Variants of a minibinder against an SMI1/KNR4 family protein

The target is an SMI1/KNR4 family protein from Micromonosporaceae, or possibly one domain of it.

Target sequence: MDDLTRADLENVLPREGFAPDSYRLHGGIGANECYVLDLGPAGLEVYYSERGMKGSLRVFRTEGEACTYFLELLRRDLTTRRQQ

Starting binder sequence: QEYLEEDQESLAEQRARFAAKAGAYEVLRPELARADPEMVRGVDFYVKIRAAELAGDPVAAELKAQVSETDASINYMFFLLLTGRYLRRYRERQ

Here is the predicted structure of the unmutated complex.
């Protein structure tokens, strides 16, 4: 089943080696220069936060869809991984 | 503090922000092309499309049809990350 939640991502993202400062799972207040997943008025939002702006904003109707997209985004962006 | 949507900028602001970011991307691009050529290919496509859009060139619509909405969004998000926090860290490394 592909019903990922933000709680699931809290465990998955560190385990896959993504740098903690490259993402924010619980809202964008105070976030800067990282990927953000947040609950918004029209659904779950995924965007890049920059200087108080939401870049490349997408809105998803379900948490599962948003989390799946967010994980895929980070998996395709190797620049956010920690060095081993 | 509440975030603004990226499309709330004037056209002049959009052009200036893009020009600055595209210039920064060109500084990074040679190293990135060796390290992650697939990401660079996607970001290059975003840059080409966006330059055409801001120039009012109708080729922008033709280019946009060659990429999925999902990939277009991801390519743009990579462009933003690279020209934001990645660039800052790159400069710190010298």

All structures and binding outcomes here are computed predictions, untested by experiment.

Q: How does the starting binder fare with E69→W, G84→Y and R85→H, all in helix 4?

A: It becomes far inferior by the score, so the start remains the working design. R85 had formed a salt bridge with target D21 and lain against S22 and E33, while binder E69 and G84 only grazed the target. The variant cannot be placed reliably, leaving the cause unresolved.

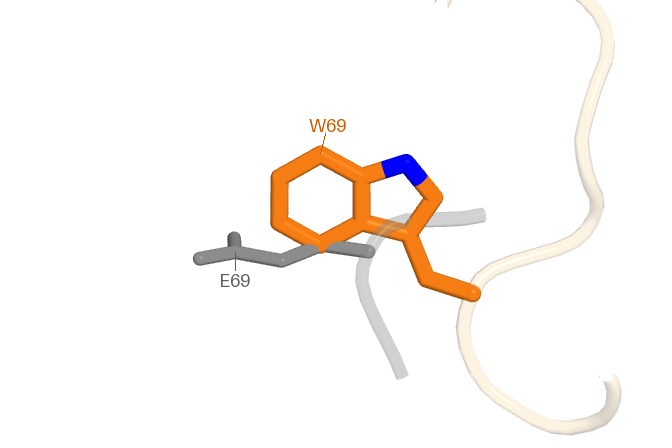
E69→W laid onto the earlier design's pose, with the old side chain gray and the new one orange; target residues, blue elsewhere, are too distant to appear. The close-ups each come from a single predicted structure, whose polar contacts are dashed; some don't hold up in repeat predictions, and the text doesn't count them.

Q: What follows from R17→F in helix 1 and L80→F in helix 4?

A: The pair is predicted to impair binding greatly and is dropped. R17 had paired with target E50, and L80 had rested on target Y48 and G55. Lost charge pairing or crowding could be responsible, but no dependable model of this complex emerges.

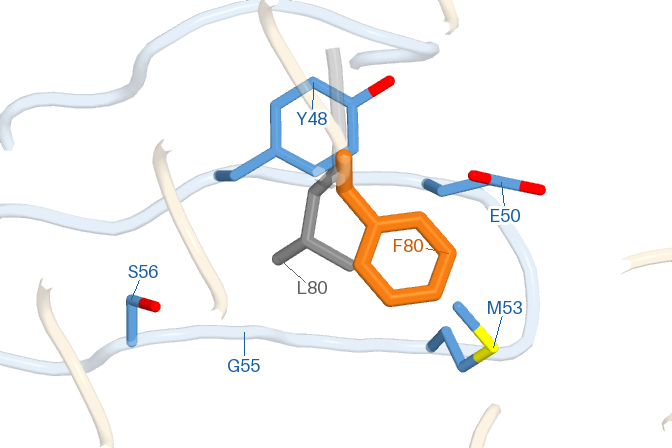
L80→F with target Y48, E50, M53, G55 and S56.

Q: What do E6→D in the N-terminal loop and L81→A in helix 4 do?

A: They make the binder far superior by the score, and both are kept. Position 6 loses its contact with target M53, and A81 retains target Y48 but no longer reaches Y35. These losses do not explain the gain. It may come from elsewhere, as binder L32 and M39 now meet target L78, and binder M77 reaches target V46.

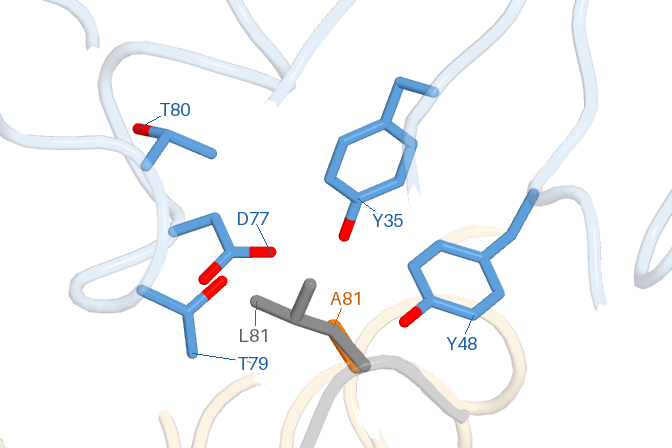
L81→A with target Y35, Y48, D77, T79 and T80.

Q: How does a variant with Y86→R and R88→M, late in helix 4, compare?

A: It is inferior by the score and is set aside. Y86 had leaned on target L78 and T79, whereas arginine only brushes T79. Position 88 makes marginal contact with target E33 either way, so lost aromatic packing is a plausible cause, though it is not isolated.

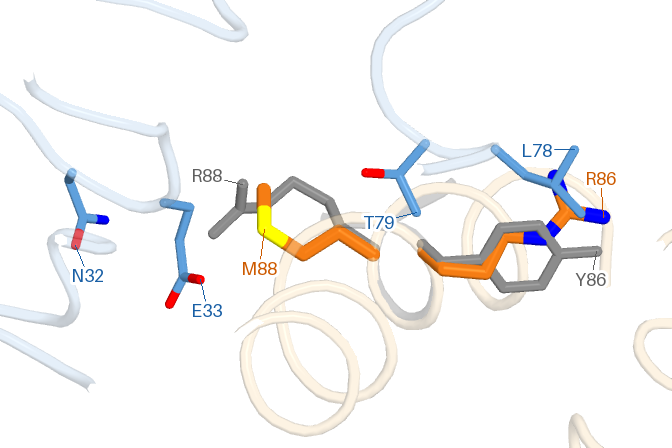
Y86→R and R88→M with target N32, E33, L78 and T79.

Q: What is the effect of M77→Q and R88→F in helix 4?

A: Predicted binding is severely impaired, and neither is kept. M77 had nestled among target Y35, V46, Y47, S56 and L73. Glutamine hydrogen-bonds to target Y69 and the S56 backbone but gives up Y35, V46 and Y47, while binder F88 lies against target E33. Polar bonds seem a poor exchange for filling this largely hydrophobic pocket.

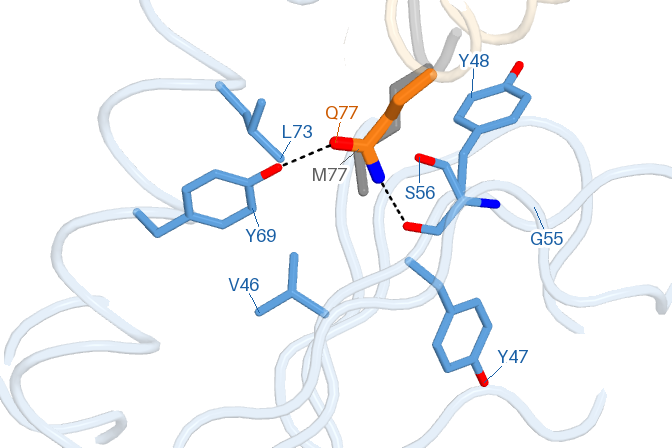
M77→Q with target V46, Y47, S56, Y69 and L73.

Q: What happens with Y76→E, F78→I and A81→L together in helix 4?

A: They are predicted to improve binding, and this variant becomes the working design. E76 adds a hydrogen bond to target S56. I78 keeps target R76 and D77 while releasing L73, and L81 regains target Y35. Binder S73 also trades its backbone bond with target S56 for hydrogen bonds to R58 and Y69. No single mutation can take the credit, but the return of leucine shows that a favorable variant does not require alanine at 81.

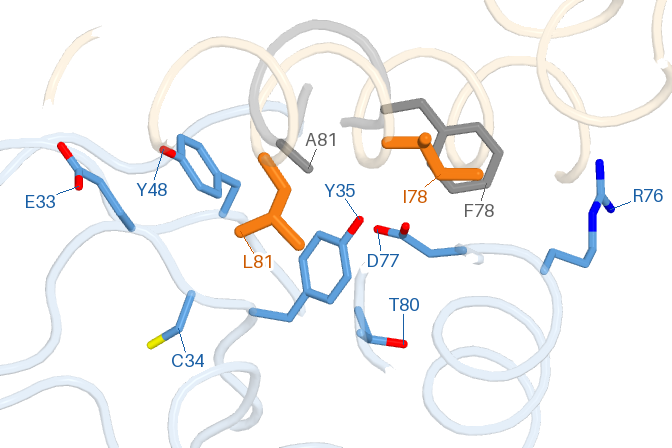
A81→L and F78→I with target Y35, Y48, R76 and D77.

Q: Where do L82→F and R85→T in helix 4 leave the binder?

A: They leave it far inferior by the score and are discarded. F82 loses leucine's contact with target T79. R85 had made a salt bridge to target D21 and hydrogen bonds to S22 and the D21 and E33 backbones. Short, uncharged threonine makes none of these and merely skims target E50. The binder also shifts position, suggesting that the arginine helps anchor it.

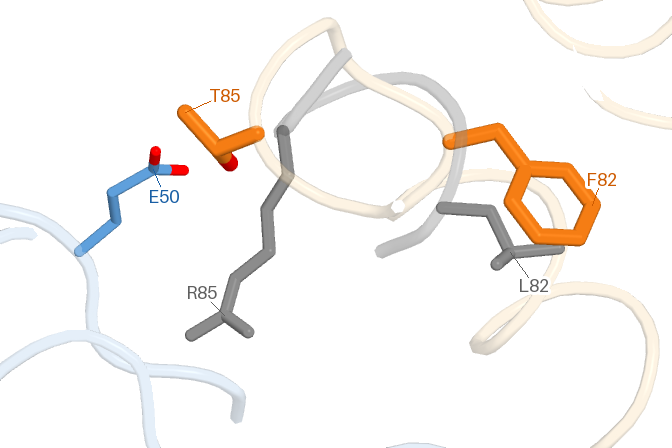
R85→T and L82→F with target E50, the old binder laid onto the new pose.

Q: How do E5→T and E9→L in the N-terminal loop perform?

A: The variant is superior by the score, and both mutations carry forward. E5 had no stable contact, while T5 lightly touches target M53, K54 and L57. L9 settles against target M53, which glutamate hardly reached, and a nonpolar side chain should suit that methionine. Binder Y3 and L4 also recover hydrogen bonds to the backbone of target G28 and G52, respectively, so the whole loop may sit better.

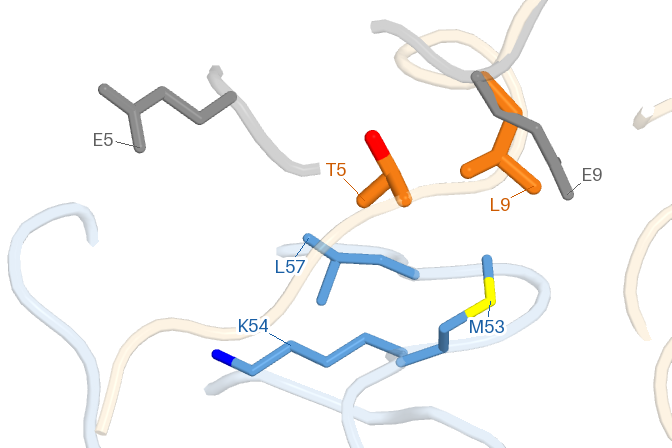
E5→T and E9→L with target M53, K54 and L57, the old binder laid onto the new pose.

Q: What comes of I78→F and R88→G in helix 4?

A: Together they are predicted to impair binding, so the working design stands. F78 adds target L73 to its contacts with R76 and D77, but G88 loses target E33, and binder S73 loses its hydrogen bonds to target R58 and Y69. Glycine may also loosen the helix, although the two mutations' effects cannot be separated.

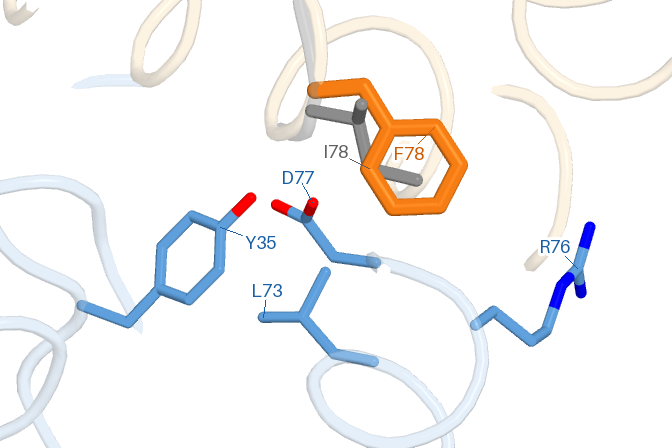
I78→F with target Y35, L73, R76 and D77.

Q: How does the binder respond to M77→Y and L81→V in helix 4?

A: By the score it is far inferior, and the variant is dropped. Y77 reaches target R58 and Y69 and hydrogen-bonds to the V46 and S56 backbones, but loses methionine's contact with Y48 and the backbone bond to Y35. V81 still touches target Y35 and Y48. The contacts do not readily explain so large a decline; perhaps a rigid ring fits less comfortably than flexible methionine.

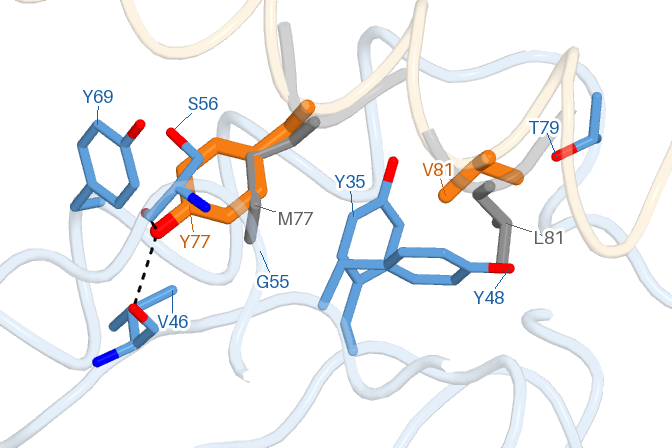
M77→Y and L81→V with target Y35, V46, Y48, S56 and Y69.

Q: What results from I74→S and G84→D in helix 4?

A: They are predicted to impair binding sharply and are not retained. I74 had covered target Y69, E72, L73 and R76, a helical surface that small, polar serine scarcely reaches. D84 gains a hydrogen bond to target Y48 but brings a negative charge near target E50. Both lost packing and repulsion could contribute.

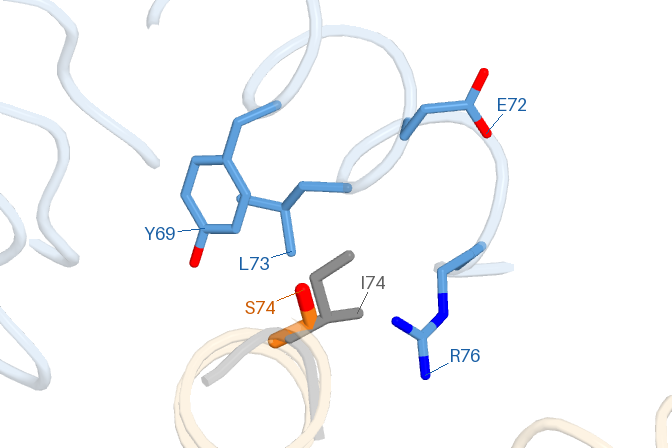
I74→S with target Y69, E72, L73 and R76.

Q: How do E69→N and L82→K in helix 4 affect the design?

A: It is about level by the score, and the working design is unchanged. N69 has less contact with target R58 than glutamate did. K82 replaces leucine's packing against target T79 with a hydrogen bond to it and a salt bridge to target D77. Either both positions are tolerant or the effects cancel.

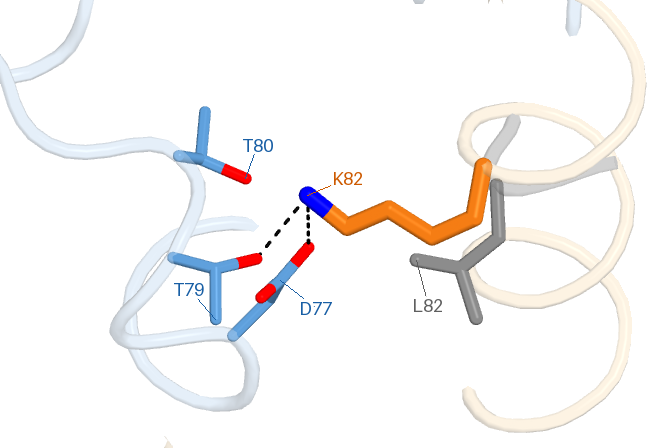
L82→K with target D77, T79 and T80.

Q: What about I74→W with L80→I, both in helix 4?

A: This variant is far inferior by the score and goes no further. Despite its size, W74 keeps only target L73 and R76, losing Y69 and E72, and nearby binder T70 parts from target R58 and Y69. I80 preserves contact with target Y48 and G55 and adds S56. The bulky indole may disturb the fit between the helices, though I80 could share the responsibility.

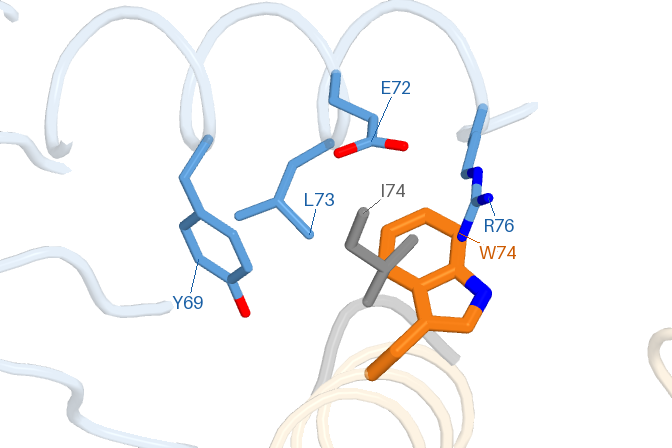
I74→W with target Y69, E72, L73 and R76.

Q: What does combining I78→R and L81→Y in helix 4 do?

A: It is predicted to impair binding, and neither mutation stays. R78 hydrogen-bonds to the backbone of target R76 but puts a positive charge beside that arginine. Y81 extends beyond target Y35 and Y48 to S22, T79 and T80, while binder M39 loses target D77 and L78. Repulsion or added bulk may outweigh the new contacts.

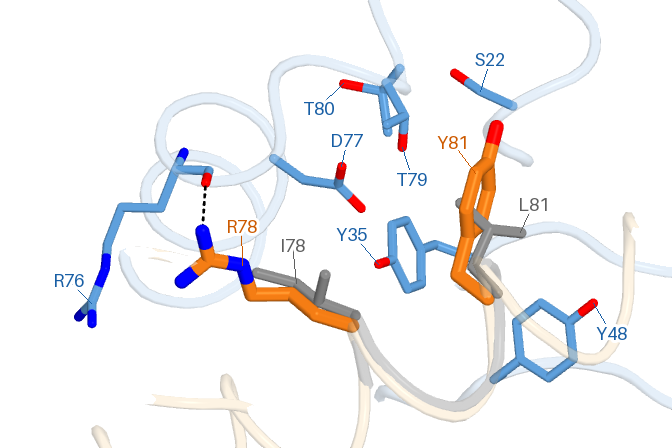
L81→Y and I78→R with target S22, Y35, Y48, R76, D77, T79 and T80.

Q: How do L4→P in the N-terminal loop and E69→D in helix 4 fare?

A: Predicted binding is essentially unchanged, and the working design stays. Proline, which lacks an amide hydrogen, keeps the backbone bond with target K54 but loses the one with G52. A new backbone bond between binder D6 and target K54 may compensate. The shorter D69 only grazes target R58, at little apparent cost.

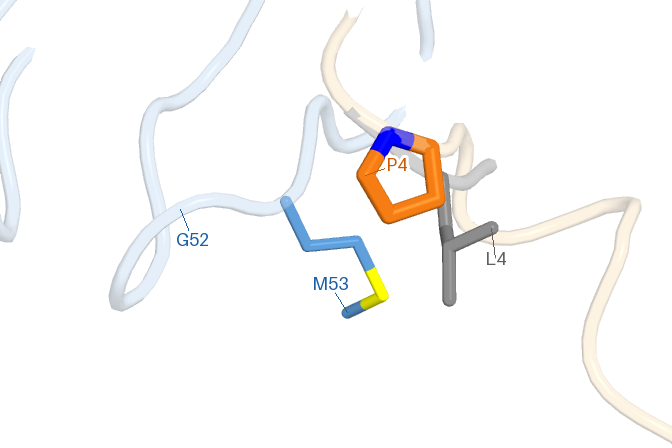
L4→P with target G52 and M53.

Q: What is the outcome of I78→K, L81→Y and R88→H in helix 4?

A: The variant is inferior by the score and is not adopted. K78 gains a salt bridge to target D77 and a hydrogen bond to the L73 backbone. Y81 adds target S22 and T80, and H88 keeps target E33. Binder M39 again loses target L78. Both variants with Y81 decline, hinting that the ring is too large, but both also put a positive charge at 78.

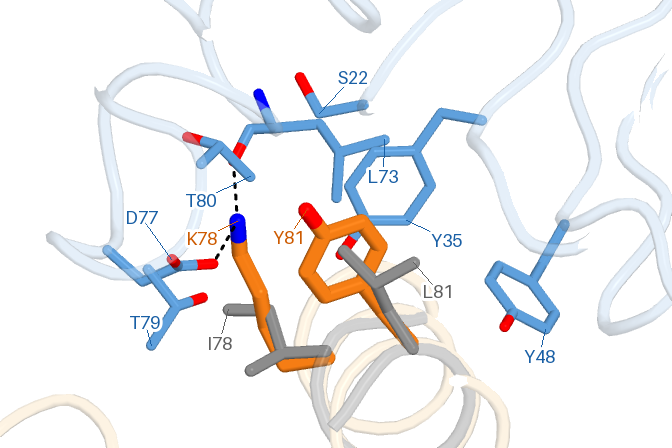
L81→Y and I78→K with target S22, Y35, Y48, L73, D77, T79 and T80.

The best design overall carries E5→T, E6→D, E9→L, Y76→E and F78→I, with leucine back at 81. It is far superior to the start by the score, and its interface is modelled with confidence.

Final binder sequence: QEYLTDDQLSLAEQRARFAAKAGAYEVLRPELARADPEMVRGVDFYVKIRAAELAGDPVAAELKAQVSETDASINEMIFLLLTGRYLRRYRERQ

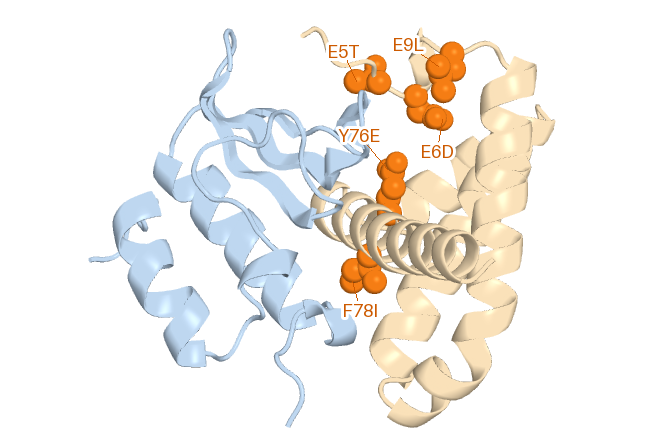
The final complex, with the target pale blue, the binder pale orange and side chains that differ from the start as orange spheres.

The predictions favor a binder whose helix 4 presents medium-sized nonpolar side chains. Binder I74 covers target Y69, E72, L73 and R76, binder M77 fills the pocket around target Y35, V46, Y47 and L73, and binder L80 and L81 meet target Y48. Alanine at 81 also appears in a favorable variant. Beside this core, the favored combination puts isoleucine at 78 against target R76 and D77, and glutamate at 76 within hydrogen-bonding reach of target S56.

Around the edges, the models favor positive side chains facing the target's acids, with binder R85 at target D21 and binder R17 and K21 at target E50. They also favor an N-terminal loop that pairs with the backbone of target G52 and K54 and offers a nonpolar residue at 9 to target M53. Binder positions 4 and 69 appear more forgiving.

Because the mutations come in groups, the choices to avoid are inferences: a polar or aromatic replacement at 77, a tiny or very bulky residue at 74, tyrosine at 81 alongside a positive charge at 78, an acidic or large residue at 84, and removal of R85 or Y86. Extra contacts alone do not ensure better predicted binding.